Designing a nanobody against PTS glucose transporter subunit IIA

The target, PTS glucose transporter subunit IIA from Eubacteriales (possibly one domain of it): MFKSLKGMFGGKSEEVYTLVSPAKGKAVPLSEVNDPTFADGLLGKGAAVVPAEGKIHAPADGTVEMMFETKHAVSLKTEYGTEILVHVGLDTVNLKGKYYEAHVQAGDAVKAGDLLISFDIDQIKAEGYDVVTPVLVCNTDDYASVDAVTGNDVEPGDTIIKITK

The starting nanobody: QVQLQESGGGLVQAGGSLRLSCAGSGRTSGIALMAWFRQAPGKEREFVSSIIWFSGAAVYRDSVKGRFTIARDNAANAVYLQMNSLKPEDTAVYYCAASLYFGRDPYWGQGTQVTVSS

In silico complex, binder last:
């Protein structure tokens, strides 16, 4: 077993937490999201994914804190205290749950990659909604930095956010 | 369907403190985000602070970090803004906003005037 690298650097290493993509698609900066609630940082920093498939997977291990009754958004809290919100599409609350199915409920423990929400991506787009999916670190101010990893195609499990404590 | 009533504004000397309150009524079950905005005469309304309703996680405009604190009382359907170390540039009408399900079109209160004299 190798010694911790923290010991090698005299305790100077910073803890880095990662959030992985909740969806297959393209990771884009939050600044490109056409909704000021997300783009202007009212919910913290993060990234967004333009989904290619209608499945949302847990971006980290944690506990489901909230599944909205309209099923277009879910929040998780990690064991280390990060609060994550995944918001599926813009203005999609107006669908009132149509085309969304929840696979988890508040209080459920999840592992990264677990299915949280299914949605009918084609029908949602057909009704004129943007399906871009923000992933927010809601307690951003607790951390030294929250950095998006964007510009690439991603699969569930690929890193899209790095959090430095 | 959600009504918001602000209170706690007034006149205060620079360096002083005020505590704003915003009480929500009506169909409040969908509230996901509550926020404070402010608008000085001749300026655009600007974000001050927000709090996520179910968790208490908060975000602040940089110019108010360390001076202002947002808090919630879920049982009272209320949000508060504690404003310390007030400066003349904090003078504005302060508006409470509530977003249902993180929708972009929040409900707004009528505003409460805060005036900070030098």
């Amino acid at each position: 077993m190798f010694k911790s690298l923290k010991g090698m650097f005299g305790g100077k290493s910073e803890e880095v937490y990662t959030l992985v993509s909740p969806a297959k698609g393209k990771a884009v900066p939050l600044s490109e999201v056409n909704d000021p609630t997300f783009a202007d940082g009212l919910l913290g920093k993060g990234a967004a994914v333009v989904p290619a498939e209608g499945k949302i997977h847990a971006p980290a291990d944690g506990t489901v804190e909230m599944m909205f009754e309209t099923k277009h958004a879910v929040s998780l809290k990690t064991e280390y205290g990060t609060e994550i919100l995944v918001h599926v599409g813009l203005d999609t609350v107006n669908l009132k749950g149509k085309y969304y199915e929840a696979h988890v409920q508040a209080g459920d423990a999840v592992k990264a990659g677990d299915l949280l929400i299914s949605f009918d991506i084609d029908q949602i787009k057909a009704e004129g909604y943007d399906v871009v999916t923000p992933v927010l670190v809601c307690n951003t101010d607790d951390y030294a930095s929250v950095d998006a990893v964007t510009g690439n195609d991603v699969e569930p499990g690929d890193t899209i956010i790095k959090i430095t404590k | 369907q959600v009504q918001l009533q602000e209170s706690g504004g007034g006149l205060v000397q620079a360096g002083g403190s005020l505590r704003l309150s915003c009480a929500g009524s009506g169909r409040t079950s969908g509230i996901a985000l509550m926020a404070w905005f402010r608008q000085a005469p001749g300026k655009e309304r600007e974000f001050v602070s927000s709090i996520i309703w179910f968790s208490g996680a908060a975000v602040y405009r940089d110019s108010v970090k360390g001076r202002f604190t947002i808090a919630r009382d879920n049982a009272a359907n209320a949000v508060y803004l504690q404003m310390n170390s007030l400066k003349p540039e904090d003078t504005a009408v302060y508006y409470c906003a509530a977003s249902l399900y993180f929708g972009r079109d929040p409900y707004w209160g009528q505003g409460t005037q805060v005036t900070v004299s030098s």

The site combines nonpolar target residues, including Leu42, Leu43, Met66, Phe68, Leu85, Val93 and Cys138, with acidic ones such as Asp35, Glu83, Asp91 and Asp141. The nanobody meets it with all three CDR loops and part of its framework. Numbering runs sequentially along each chain and follows no antibody scheme.

All structures and outcomes here are computed predictions, and none comes from an experiment. Each candidate is made from, and compared with, the best design so far, called the incumbent.

1. What does Ser50Pro/Ser55Ile/Tyr101Arg do to the starting design? In CDR2, Ser50 hydrogen-bonds to the backbone of target Leu42, and Ser55 to target Glu83; in CDR3, Tyr101 lies against the target's Phe68 and Val93. The candidate is expected to be a much weaker binder. Pro50 and Ile55 offer only packing where the serines offered hydrogen bonds, while Arg101 leaves target Phe68 and forms a salt bridge with target Glu69. Losing the hydroxyls is a plausible cost, but the mutations cannot be judged separately.

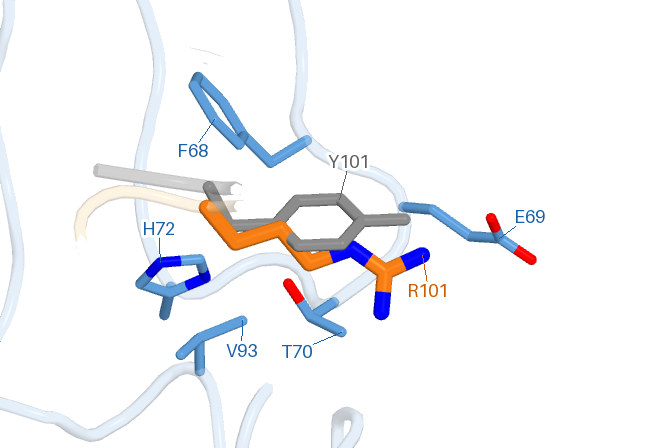
Tyr101Arg near target Phe68, Glu69 and Val93, with the old side chain in gray, the new one in orange and target residues in blue. In every panel, a dashed line is a polar contact in that particular model; the text follows the consensus of the predictions, so the two can differ.

2. How does Ser50Tyr fare, with an aromatic hydroxyl replacing the small one that bonds to the backbone of target Leu42? The predicted effect is strongly negative. No reliable binding arrangement emerges, so there are no new contacts to interpret. Serine's short reach suggests that the target's loop lies too close to admit a ring.

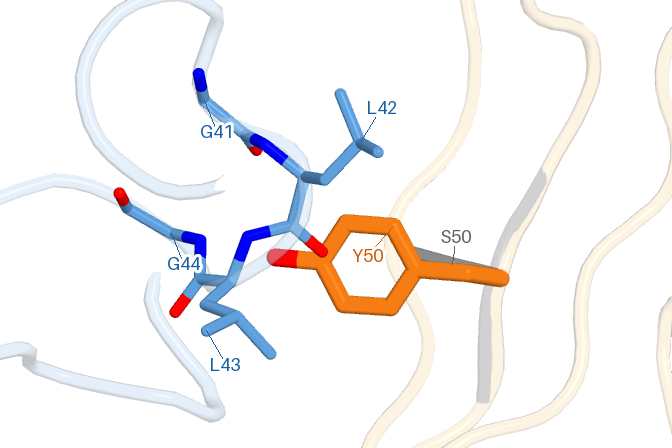
Ser50Tyr laid onto the earlier design's pose, beside target Gly41, Leu42, Leu43 and Gly44.

3. Binder Phe102, in CDR3, nestles among the target's Leu43, Phe68, Leu85 and His87. What follows from Phe102Asn? This is a far poorer predicted binder, and its placement on the target becomes uncertain. A small polar amide probably cannot fill this largely nonpolar pocket or repay the cost of shedding its water.

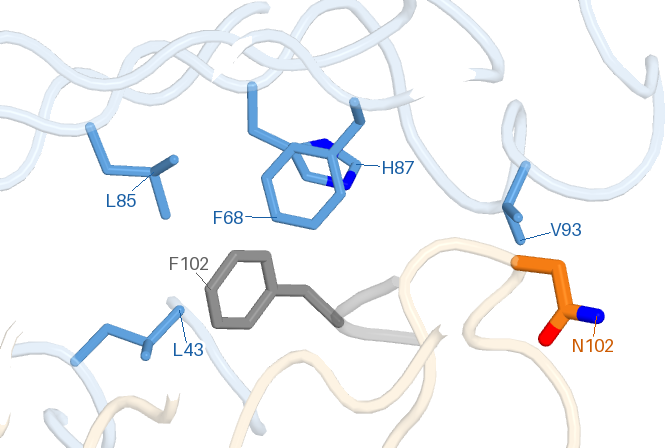
Phe102Asn laid onto the earlier design's pose, among target Leu43, Phe68, Leu85 and His87.

4. The ring of binder Phe54, in CDR2, rests on the target's Glu65, Met66, Phe68 and Ser75. What does Phe54Tyr bring? The candidate is expected to be a stronger binder and becomes the incumbent. Tyr54 has the same neighbors, so its contacts do not explain the gain. A ring with a polar tip may simply suit a patch that is itself partly polar.

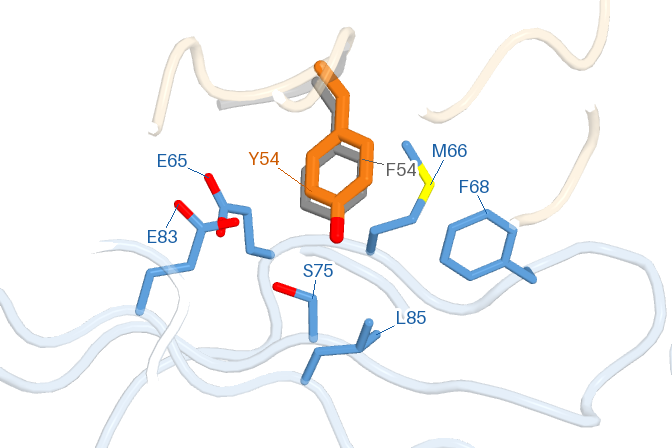
Phe54Tyr with target Glu65, Met66, Phe68 and Ser75.

5. Binder Gly103, in CDR3, only grazes target Thr37. Does Gly103Ser matter? The predicted effect is large and negative, and the complex can no longer be modelled with confidence. Glycine permits backbone angles that other residues resist, so it may shape the turn that presents its neighbors Phe102 and Arg104.

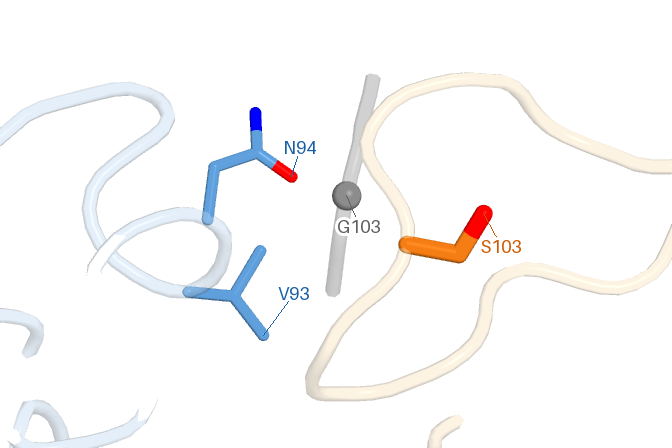
Gly103Ser laid onto the earlier design's pose, near target Val93 and Asn94.

6. What comes of Tyr54Arg/Val59Ala/Tyr101Asp? Binder Tyr54 covers the target's Met66 patch, and Val59, in CDR2, brushes the target's Gly41 to Gly44 loop. In this incumbent, Tyr101 contacts target Phe68 and Val93, hydrogen-bonds to Glu69, and bonds through its backbone to His72. The result is a much poorer predicted binder. Arg54 retains only target Met66, Asp101 retains only target Val93, and Ala59 remains marginal. Replacing rings with charges strips away packing, though no single mutation can be blamed.

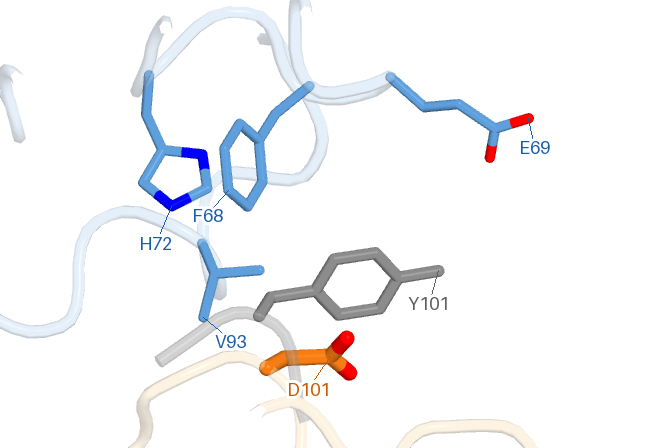
Tyr101Asp near target Phe68, Glu69, His72 and Val93.

7. Binder Ala58, in CDR2, has only glancing contact with target Cys138 and Asp141. Where does Ala58Val lead? It is expected to make a far weaker binder. Val58 has no lasting contact with the target, while binder Tyr54 loses target Glu65 and binder Arg104 loses its salt bridge to target Asp35. These distant changes hint at a shifted fit, but the local contacts give no clear cause.

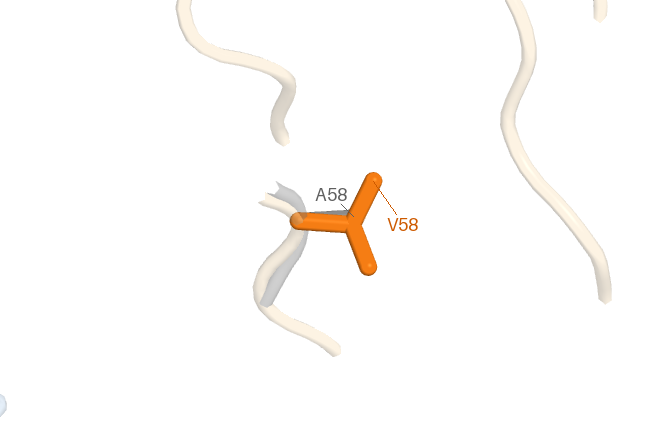
Ala58Val, with the old binder laid onto the new pose and no target residue close enough to be drawn.

8. What happens with Tyr101Gly, which removes the side chain that meets target Phe68, Glu69 and Val93? The predicted effect is positive, and this candidate takes over as the incumbent. Gly101 keeps the backbone hydrogen bond to target His72. Binder Arg104 gains a backbone bond to target Asp91 while letting go of Asp35, and binder Tyr60 loses its backbone bond to target Asp141. A more flexible CDR3 may settle more comfortably, outweighing what the ring supplied.

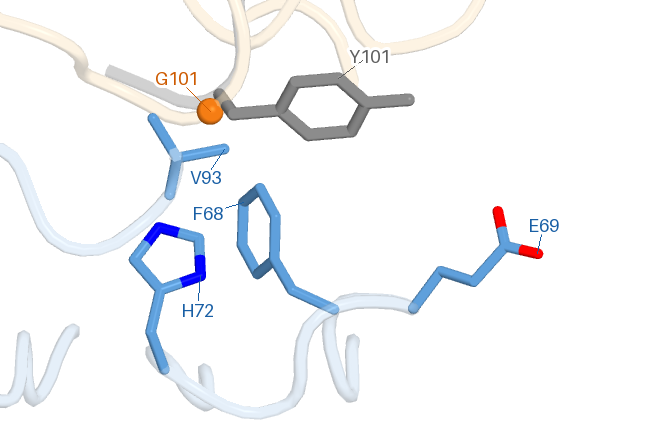
Tyr101Gly near target Phe68, Glu69, His72 and Val93.

9. How does the all-hydrophobic exchange Ile52Leu/Leu100Met/Phe102Ile compare? Binder Ile52, in CDR2, sits against target Leu43 and Cys138, Leu100 skims target Val93, and Phe102 occupies the pocket. The candidate is a poorer predicted binder. Leu52 and Met100 keep their predecessors' partners, while Ile102 loses target Leu85, reaches Phe38 and makes a backbone bond to His87. A flat ring may fill the pocket better than a branched chain, although the other mutations could also contribute.

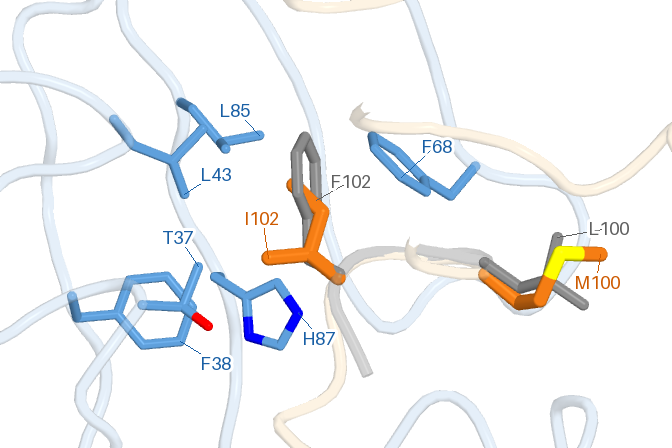
Phe102Ile and Leu100Met, with target Phe38, Leu43, Phe68, Leu85 and His87.

10. Ser50Thr adds a methyl group beside the hydroxyl that bonds to the backbone of target Leu42. What is its effect? A much weaker binder is expected, with no dependable fit on the target. Since threonine has a hydroxyl too, that group alone seems insufficient. With the proline and tyrosine results, this suggests a tight space matched to serine's size and geometry.

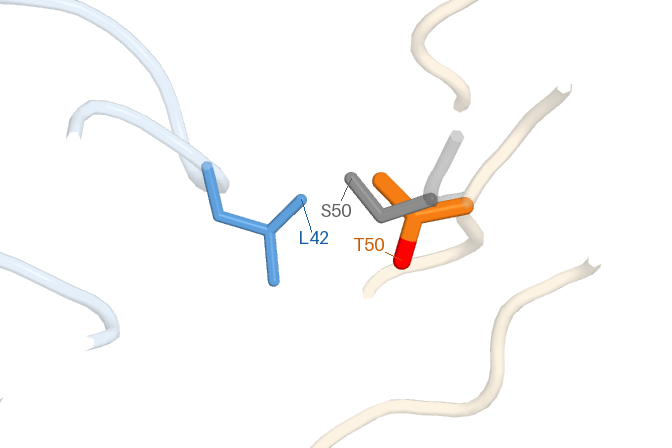
Ser50Thr beside target Leu42.

11. What does Ala57Ser/Ala58Thr/Pro106Phe achieve? In CDR2, Ala57 leans on target Cys138 and Ala58 lies at the fringe of the site; Pro106, in CDR3, has no persistent target contact. The candidate is a better predicted binder, and all three mutations pass into the new incumbent. Ser57 keeps target Cys138 and adds a hydrogen bond to Glu83, Phe106 reaches target Leu42, and Thr58 stays peripheral. Binder Arg104 also recovers its salt bridge to target Asp35. A donor for a carboxylate and a ring over a leucine both make chemical sense, but the credit belongs to the set.

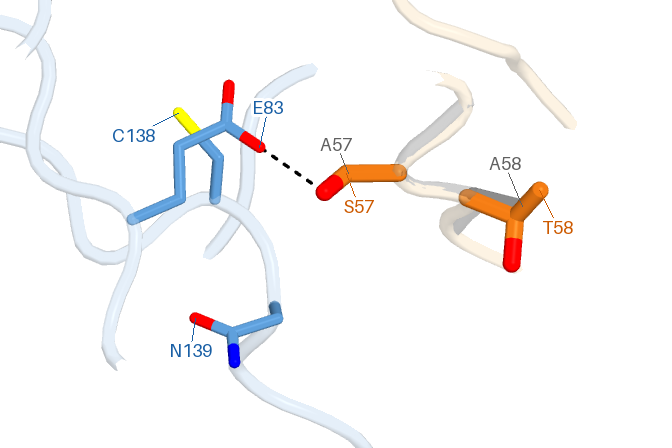
Ala57Ser and Ala58Thr near target Glu83, Cys138 and Asn139.

12. How do the original residues perform in this setting, through Tyr54Phe/Ser57Ala/Gly101Tyr? Binder Tyr54 covers the target's Met66 patch, Ser57 bonds to target Glu83, and Gly101 bonds to target His72. The predicted effect is negative. Phe54 keeps the same neighbors and Ala57 gives up the hydrogen bond. Tyr101 regains its side-chain contacts, but binder Phe102 loses target His87 and binder Arg104 loses its backbone bond to target Asp91. This fits the idea that a ring at 101 unsettles CDR3, without isolating that cause.

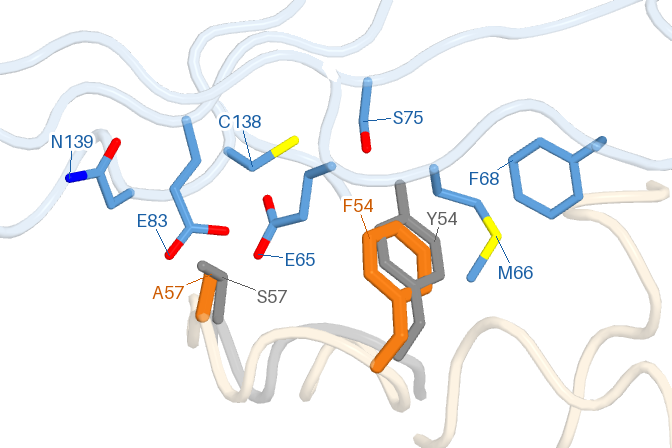
Tyr54Phe and Ser57Ala, with target Glu65, Met66, Phe68, Glu83 and Cys138.

13. What does Ile52Trp do where the binder's isoleucine meets target Leu43 and Cys138? It yields a far poorer predicted binder. Trp52 keeps those partners and extends to target Leu85 and Leu136, yet binder Leu33 loses target Leu42 and binder Tyr54 loses target Glu65. The bulky indole probably makes room for itself by displacing its neighbors.

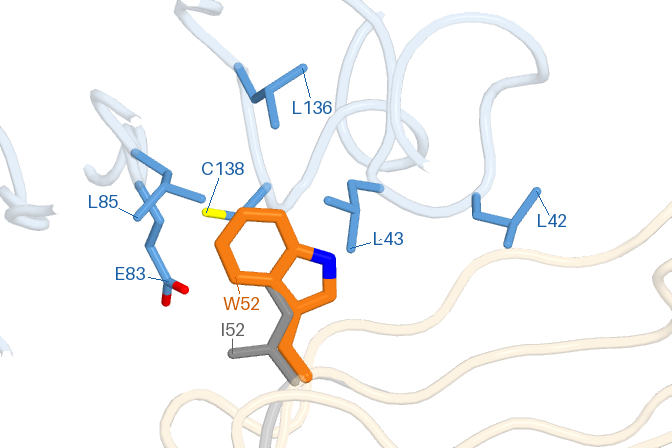
Ile52Trp among target Leu43, Leu85, Leu136 and Cys138.

14. Binder Arg104 forms salt bridges with target Asp35 and Asp91, hydrogen-bonds to the backbone of target Asn34, and bonds through its own backbone to Asp91. How does Arg104Lys compare? Predicted binding is essentially unchanged, and the incumbent stays. Lys104 preserves the hydrogen bonds and packing without the salt bridges. A long, positive side chain may be enough for this acidic edge, even without close ion pairs.

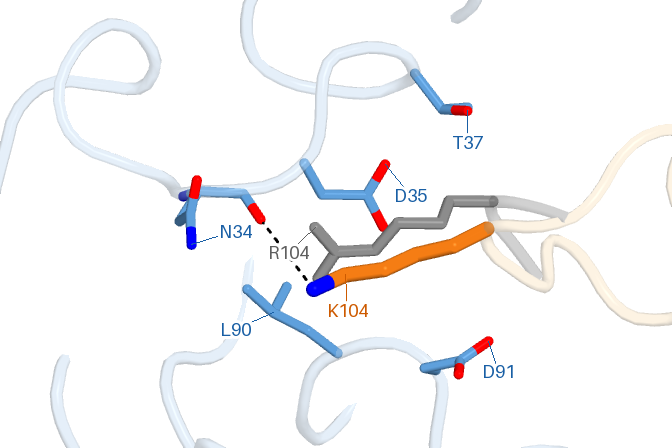
Arg104Lys near target Asn34, Asp35 and Asp91.

15. And what of Tyr54Gln/Leu100Phe/Arg104Gln? It alters the binder's ring on target Met66, its light touch on target Val93, and its positive charge between the target's aspartates. The candidate is expected to be a much weaker binder. Gln54 scarcely reaches target Met66, and Phe100 finds no regular partner. Gln104 bonds to target Asp91 and contacts Val93, but abandons Asn34 and Asp35. The lost ring and the lost charge are both likely contributors, in unknown proportions.

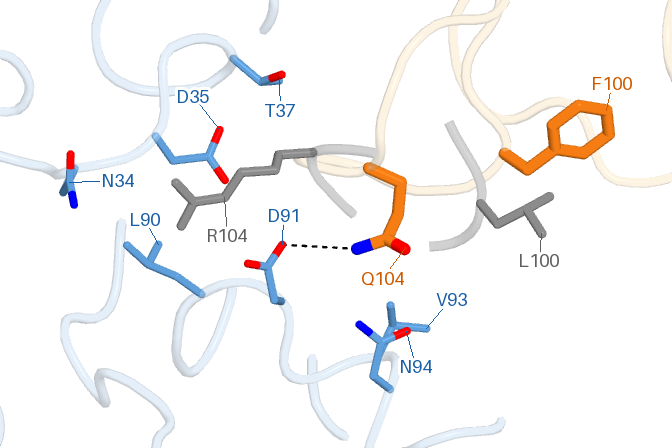
Arg104Gln and Leu100Phe, with target Asn34, Asp35, Asp91 and Val93.

16. Binder Val59 now rests against target Leu42 and Leu43. What does Val59Ile change? The predicted effect is about neutral, so valine is retained. Ile59 keeps target Leu43 and trades Leu42 for Gly44. The extra carbon appears to shift the packing along the loop without improving it.

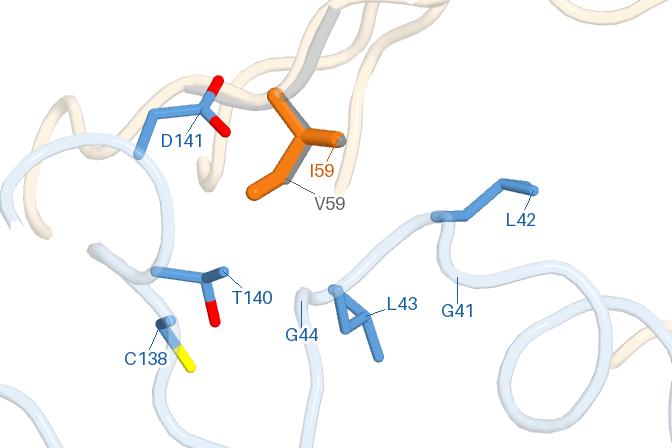
Val59Ile beside target Leu42, Leu43 and Gly44.

17. How does CDR3 respond to Leu100Phe/Gly101Ala/Phe102Tyr? Binder Leu100 skims target Val93, Gly101 bonds to target His72, and Phe102 fills the pocket. This is a far poorer predicted binder. Phe100 only brushes target Phe68, Ala101 meets target Val93 but loses the His72 bond, and Tyr102 loses target His87. Binder Ala32 and Tyr54 also part from target Phe68. A hydroxyl in the pocket or a stiffer loop could be responsible, and this candidate cannot distinguish them.

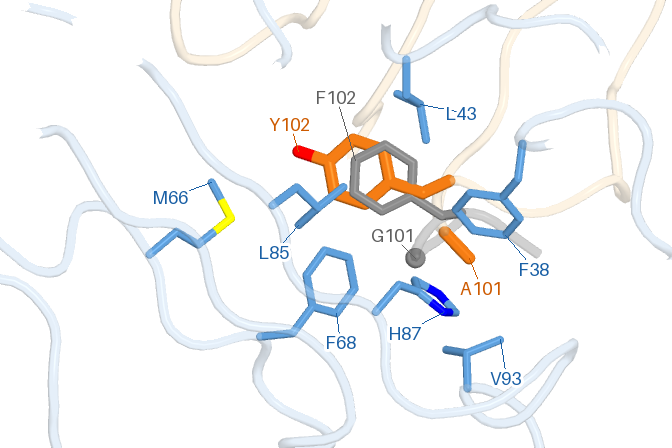
Phe102Tyr and Gly101Ala, with target Leu43, Phe68, Leu85, His87 and Val93.

The best design overall is candidate 11, which carries Phe54Tyr/Ala57Ser/Ala58Thr/Tyr101Gly/Pro106Phe. It is expected to be a much stronger binder than the starting nanobody, and its interface is modelled with confidence.

Its sequence: QVQLQESGGGLVQAGGSLRLSCAGSGRTSGIALMAWFRQAPGKEREFVSSIIWYSGSTVYRDSVKGRFTIARDNAANAVYLQMNSLKPEDTAVYYCAASLGFGRDFYWGQGTQVTVSS

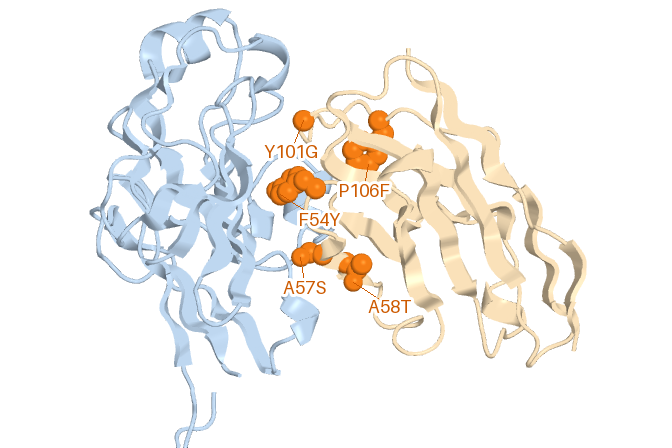
The whole final complex, with the target in pale blue, the binder in pale orange and the side chains that differ from the start as orange spheres.

For this target, the predictions favor a closely fitted nonpolar center. Binder Phe102 fills the pocket formed by target Leu43, Phe68, Leu85 and His87, and Tyr54 covers the neighboring Met66 patch. Around the target's Leu42 and Leu43, the binder supplies Leu33, Phe37, Phe47, Ile52, Phe106 and either valine or isoleucine at 59.

The favored polar groups are a serine at binder position 50 for the backbone of target Leu42, and arginine or lysine at 104 for the edge bearing target Asp35 and Asp91. Binder Ser55 and Ser57 bond to target Glu83, and binder Lys65 pairs with target Asp141, though none of these was changed alone. Glycine is preferred at binder positions 101 and 103, probably for the shape it allows CDR3.

The predictions argue against enlarging binder Ser50 or Gly103, and against tryptophan at 52, valine at 58 or a small polar residue at 102. They also disfavor the combinations that remove the ring at 54. Throughout, a residue's fit with its neighbors appears to matter more than how much of the target it touches.